Mutating a nanobody against a TTHB210-like protein

The target was a TTHB210-like domain-containing protein from Pseudomonadota.

Target sequence: MIHVCRTIAVSLLFGLTTSAIAATENLPLASTLPADVVKISPVVPAMGEHWANPKDLPLGPIYGVSEGRVIFLEFMIDRDTLAKGTSFTDLKSKAGIPLPSVEHVDFDWEPDGHEGYTVPHYDIHLYFVPHNEHMAIKP

Starting nanobody, numbered sequentially rather than by an antibody scheme: QVQLVESGGGLVQAGGSLRLSCAASGSTFGILVRGWYRQAPGKQRELVAAISSVGDIKYADSVKGRFTLSRDNAKNTVYLQMNSLKPEDTAVYYCNVFKDRHYWGQGTQVTVSS

Modelled complex:
């Protein structure tokens, strides 16, 4: 007589382990960014560290890093350039590695700029992690 | 707004050393990245070394282990110590800082004789 109990236990264990490991493993390691990409900020609340090739500033790409993993791609577009009607096309990573799907986009207005870019501009963040998760990032 | 003054270039034999200096003046608060680029005749300008405001330093693969970037924040100056120089290091070396935009020095010639 063959019993049903063995099938149920295997299914429950499988479901719990895949969610946490898969989410972490889908984020690229910051150590795989090109050798000329430098860390340009400490941990910024809700964002993490900012990393960039200096030659790509101010526009970007800028890579967001939390706990050694890439969590966003960022571009900075100043107000005066937008007011001229300049088109920005083919904005993309220069990391040379696959990036995860974009989870959401933040279009952040910086009316006085911030440290590192002091002109009025938008920060455009393409996040690879949920909004509530990156909002919990602390220095 | 930012002025850059380079010094320390010259002619040197292969295997020799040079030390480049770049002093920044003017509106230097908020400089995000400081570094050195170089351009050989007929080539594109390439990054040699950069240091960020948080102290992260990167080198081009071609100079790693031979060149050392350092800074003196009190003097608003960065230094590039170039050891074990090779003829392929011959180029005009440009100081660069990024703040709101890139600022460039006028360049200093480095010539490495074989």
């Amino acid at each position: 007589m063959i019993h049903v109990c063995r099938t149920i236990a295997v299914s429950l264990l499988f479901g719990l382990t895949t969610s946490a490991i898969a989410a972490t493993e889908n984020l690229p390691l910051a150590s795989t960014l090109p050798a000329d990409v430098v860390k340009i900020s400490p941990v910024v609340p809700a964002m993490g560290e900012h990393w960039a090739n200096p030659k790509d500033l101010p526009l970007g790409p800028i890579y967001g890093v939390s706990e050694g993993r890439v969590i966003f791609l960022e571009f900075m577009i100043d107000r005066d350039t937008l007011a001229k009607g300049t088109s920005f096309t083919d904005l993309k990573s220069k990391a040379g590695i696959p990036l995860p799907s974009v989870e959401h986009v933040d279009f952040d207005w910086e009316p006085d700029g911030h440290e590192g870019y002091t002109v009025p501009h938008y920060d455009i963040h393409l996040y690879f992690v949920p909004h509530n998760e990156h909002m919990a990032i602390k220095p | 707004q930012v002025q850059l003054v380079e010094s320390g270039g010259g002619l040197v034999q292969a295997g020799g050393s040079l030390r480049l200096s770049c002093a920044a003046s003017g509106s230097t608060f908020g400089i995000l990245v400081r570094g050195w680029y170089r351009q050989a005749p007929g080539k594109q300008r390439e990054l040699v070394a950069a240091i960020s405001s948080v102290g992260d330093i990167k080198y081009a693969d071609s100079v790693k282990g031979r060149f050392t970037l350092s800074r003196d924040n009190a003097k608003n100056t960065v230094y590039l110590q170039m050891n074990s120089l090779k003829p392929e290091d011959t180029a005009v070396y440009y100081c660069n800082v990024f703040k709101d935009r890139h600022y460039w020095g006028q360049g200093t010639q480095v010539t490495v004789s074989s």

Every structure described here, and every gain, loss or lack of change in binding, was computed rather than measured.

The first step put glutamate in place of Asp56, in the binder's CDR2 loop. The aspartate lay against the target's Lys39 and hydrogen-bonded to its backbone. Incorporating glutamate was predicted to reduce affinity sharply, and the starting design was kept. The variant had no reliable modelled position on the target. Since the charge was unchanged, the extra methylene may have carried the carboxylate past its backbone partner.

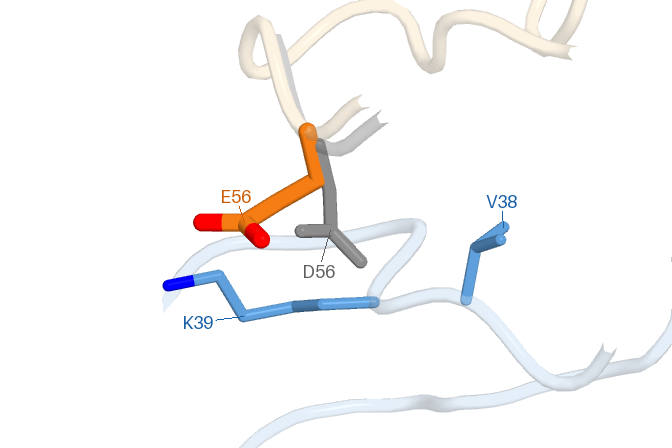
Glutamate in place of Asp56 near the target's Val38 and Lys39, with the old side chain gray, the new one orange and target residues blue. Only one of the repeated predictions is pictured each time, with dashes for its possible hydrogen bonds; the text counts only contacts that most of the models share.

Next came phenylalanine in place of Ser52, a CDR2 residue that hydrogen-bonded to the backbone of the target's Lys39 and touched Ile40. Compared with the best design so far, this binder showed a large predicted loss of affinity. Its contacts were uncertain, but phenylalanine has no hydroxyl, and its ring probably needed more room than serine had occupied.

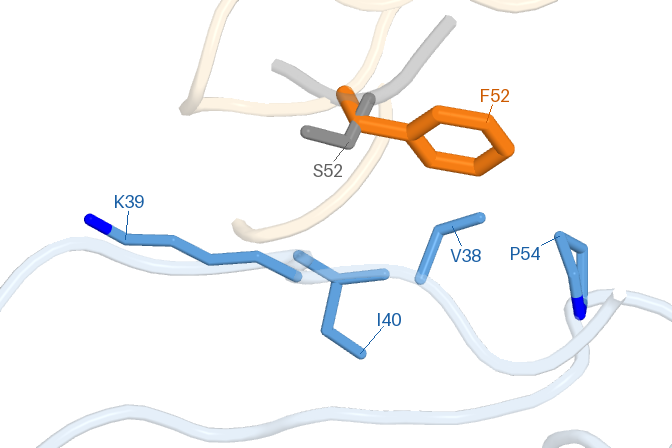
Phenylalanine in place of Ser52, with the target's Val38, Lys39, Ile40 and Pro54.

Leucine was then tried in place of Val54, which rested against the target's Lys39, Ile40 and Ser41. The computed consequence was much weaker binding. No convincing complex emerged. Both side chains are hydrophobic, so the likelier problem was leucine's longer reach or different branching.

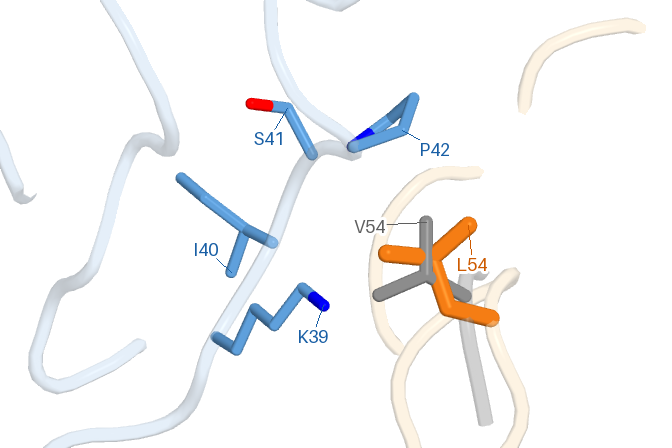
Leucine in place of Val54, beside target residues Lys39 to Pro42.

In CDR3, lysine went in place of Phe98, whose ring sat against the target's Leu57 and Pro58. This mutation was predicted to lower affinity greatly. The lysine could not be placed with confidence, but a flexible, charged chain would plausibly cover those nonpolar residues less well than an aromatic ring.

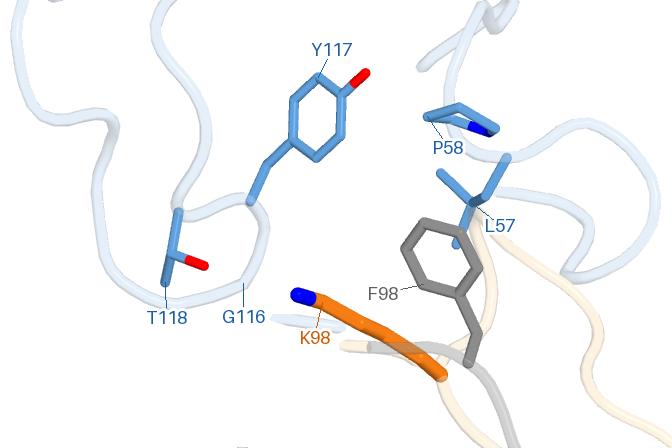
Lysine in place of Phe98, overlaid on the earlier design's pose, with the target's Leu57, Pro58 and Gly116 to Thr118.

The following step put threonine in place of Ile57, a CDR2 residue with no lasting contact with the target. Relative to the best design so far, the variant showed essentially no change in predicted affinity, and it was not carried forward. Threonine made no consistent contact either, which probably explained why a smaller, more polar residue was tolerated.

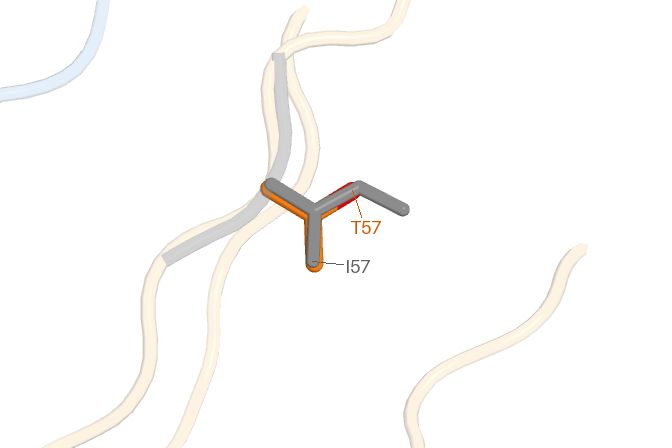
Threonine in place of Ile57, with no target residue near enough to be drawn.

Aspartate was introduced in place of Ser53, which only grazed the target's Ile40. Here, modelled binding worsened greatly, and the variant had no dependable bound arrangement. Serine's slight contact did not explain so large an effect; the added charge or an altered CDR2 conformation might have been responsible.

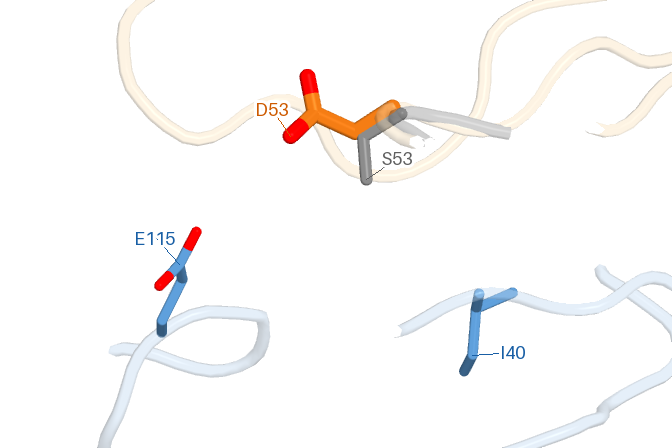
Aspartate in place of Ser53, with the target's Ile40 and Glu115.

Tyrosine in place of His102 changed a CDR3 residue that hydrogen-bonded to the target's backbone at Pro54 and Leu57. Incorporating it was predicted to cut affinity steeply. The new contacts were unresolved, although tyrosine's hydroxyl, at the end of a longer side chain, seemed unlikely to reproduce the bonding geometry of histidine.

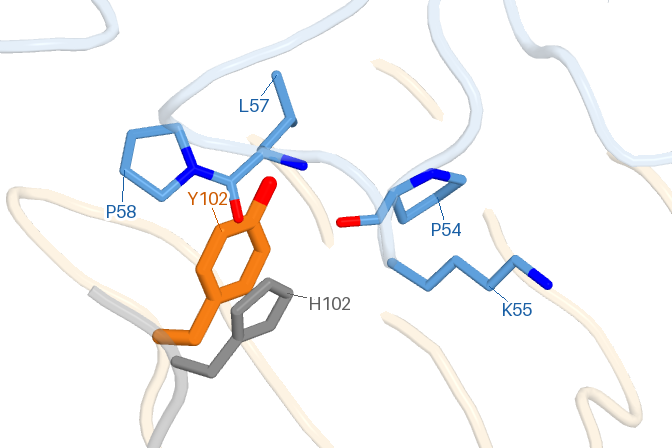
Tyrosine in place of His102, overlaid on the earlier design's pose, with the target's Pro54, Lys55, Leu57 and Pro58.

Isoleucine was also tried in place of His102, the partner of those same backbone groups. Against the best design so far, this binder showed a large drop in computed affinity and no trustworthy pose. Isoleucine's side chain cannot form hydrogen bonds. Together with tyrosine, it suggested that neither hydrophobic bulk nor an aromatic ring could replace well-positioned polar atoms.

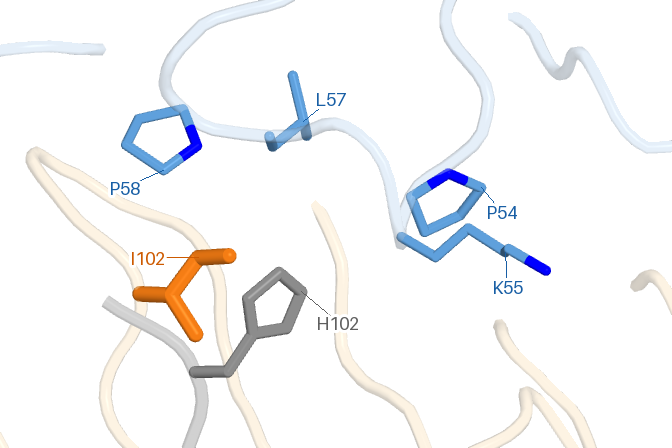
Isoleucine in place of His102, with the target's Pro54, Lys55, Leu57 and Pro58.

Back in CDR2, glutamine went in place of Val54, the residue lying along the target's Lys39 to Ser41. The predicted result was far poorer binding, with no clear placement on the target. Glutamine is polar and leucine is not, but both reach farther than valine and lack its branch near the backbone, again pointing to shape.

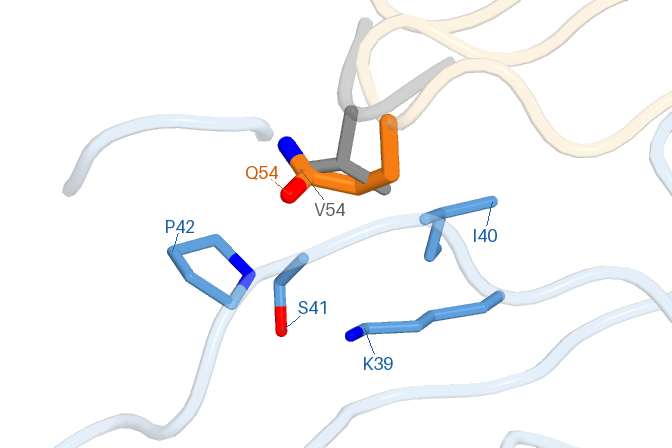
Glutamine in place of Val54, beside target residues Lys39 to Pro42.

The next mutation was tyrosine in place of Asp100, a CDR3 residue that only brushed the target's Tyr117, Thr118 and Val119. Tyrosine was predicted to reduce affinity, so the starting nanobody remained the best design so far. The variant's contacts could not be established, but its ring may have been too bulky beside this target loop.

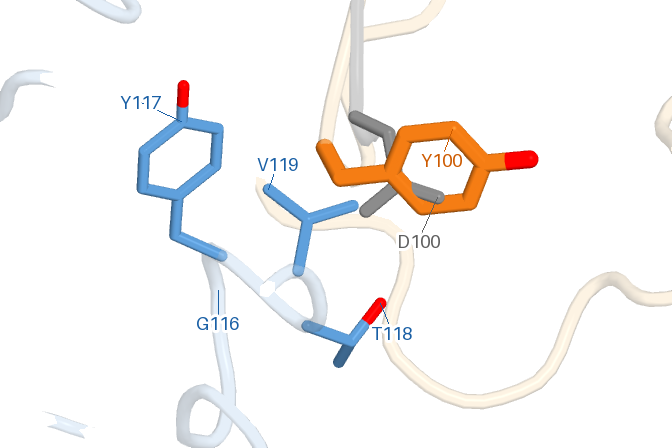
Tyrosine in place of Asp100, beside target residues Gly116 to Val119.

Serine then went in place of Asp100, at the same lightly touched loop. Compared with the best design so far, this binder showed a predicted gain in affinity, and the mutation was carried forward. Ser100 settled against the target's Tyr117 and hydrogen-bonded to the backbone and side chain of Thr118. Elsewhere, the binder's framework residue Leu47 gained contact with the target's Asp36. A small, neutral side chain with a hydroxyl could probably approach the loop more closely than either a carboxylate or a large ring.

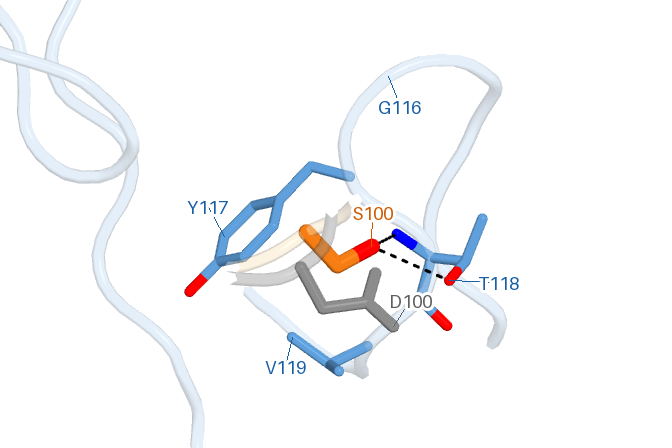
Serine in place of Asp100, beside target residues Gly116 to Val119.

On the Ser100 design, glutamine was put in place of Ser52, which touched the target's Ile40 and bonded to the Lys39 backbone. The consequence was a severe weakening of predicted binding, without a credible complex. Glutamine can form hydrogen bonds, so this result and the one for phenylalanine suggested that serine's small size mattered.

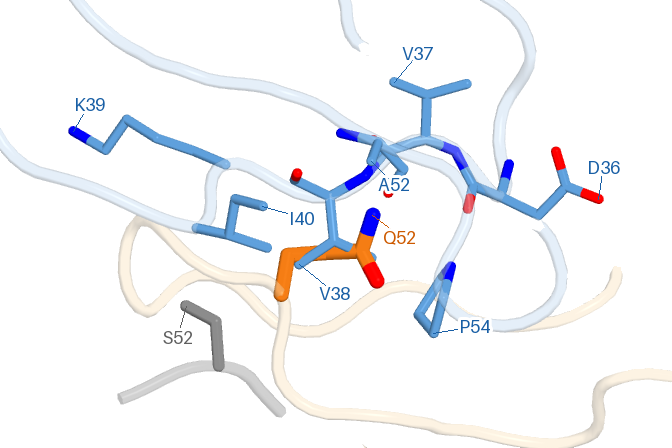
Glutamine in place of Ser52, overlaid on the earlier design's pose, with target residues including Asp36 to Ile40.

Glutamate in place of Ser52 altered the same contact with the target's Lys39 and Ile40. Incorporating it was expected to lower affinity drastically, and serine stayed. The bound geometry was again uncertain. Glutamate probably shared glutamine's excess length while adding a charge that would be costly to bury.

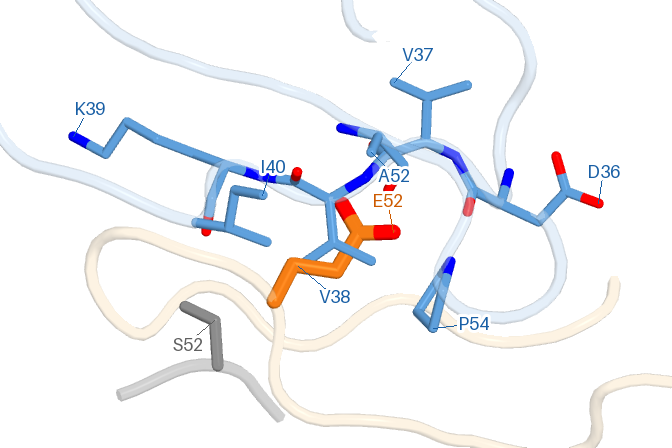
Glutamate in place of Ser52, overlaid on the earlier design's pose, with target residues including Asp36 to Ile40.

Alanine was next put in place of Lys58, a CDR2 residue that lay against the target's Ala35, Val37 and Val38. Relative to the best design so far, this binder showed a large gain in predicted affinity, and Ala58 was kept alongside Ser100. The alanine contacted the target's Asp36 and Val38. Lysine had shown no salt bridge to Asp36, so removing its long, charged chain may have allowed a closer fit at little cost.

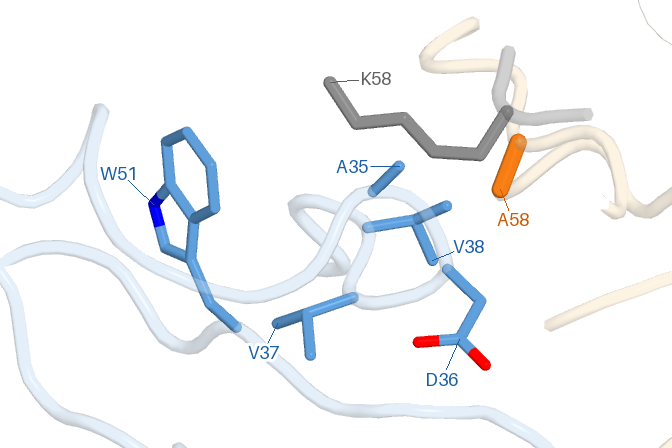
Alanine in place of Lys58, with the target's Ala35 to Val38 and Trp51.

With both mutations present, arginine was tried in place of Val54, which still met the target's Lys39, Ile40 and Ser41. In this case computed binding deteriorated greatly, and valine was retained. Arginine's contacts could not be assigned. Repulsion from Lys39 might have contributed, but a poor fit for longer side chains would also account for leucine and glutamine.

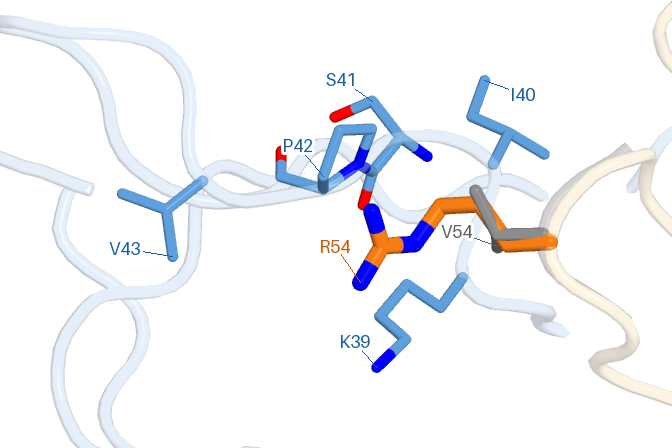
Arginine in place of Val54, overlaid on the earlier design's pose, beside target residues Lys39 to Val43.

The best design overall carried serine in place of Asp100 and alanine in place of Lys58. It was predicted to bind far better than the starting nanobody, and its interface was modelled with moderate confidence.

Final sequence: QVQLVESGGGLVQAGGSLRLSCAASGSTFGILVRGWYRQAPGKQRELVAAISSVGDIAYADSVKGRFTLSRDNAKNTVYLQMNSLKPEDTAVYYCNVFKSRHYWGQGTQVTVSS

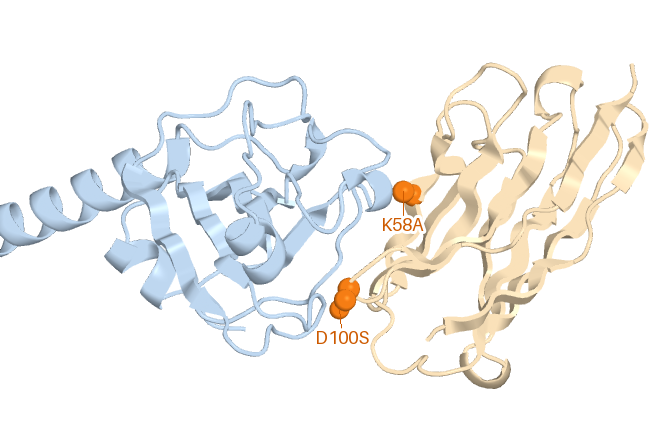
The whole final complex, with the target pale blue, the binder pale orange and the side chains that differ from the start as orange spheres.

The predictions favored a binder that met the target's loop from Asp36 to Ser41 with compact CDR2 side chains: Ser52 and Asp56 to hydrogen-bond to the target's Lys39 backbone, and Val54 and Ala58 for close packing. In CDR3, they favored aromatic Phe98 against the target's Leu57 and Pro58, His102 bonding to the target's backbone at Pro54 and Leu57, and small, polar Ser100 beside the target's Tyr117 and Thr118. The binder's Leu32, Val33, Tyr37 and Leu47 completed the modelled interface, although no mutation tested them.

The changes to avoid in the binder, according to these predictions, were longer side chains at positions 52, 54 and 56, aspartate at 53, lysine at 98, a bulky ring at 100, and tyrosine or isoleucine at 102. Both predicted gains came from exchanging a charged residue for a smaller, neutral one while keeping the existing hydrogen bonds to the target's backbone.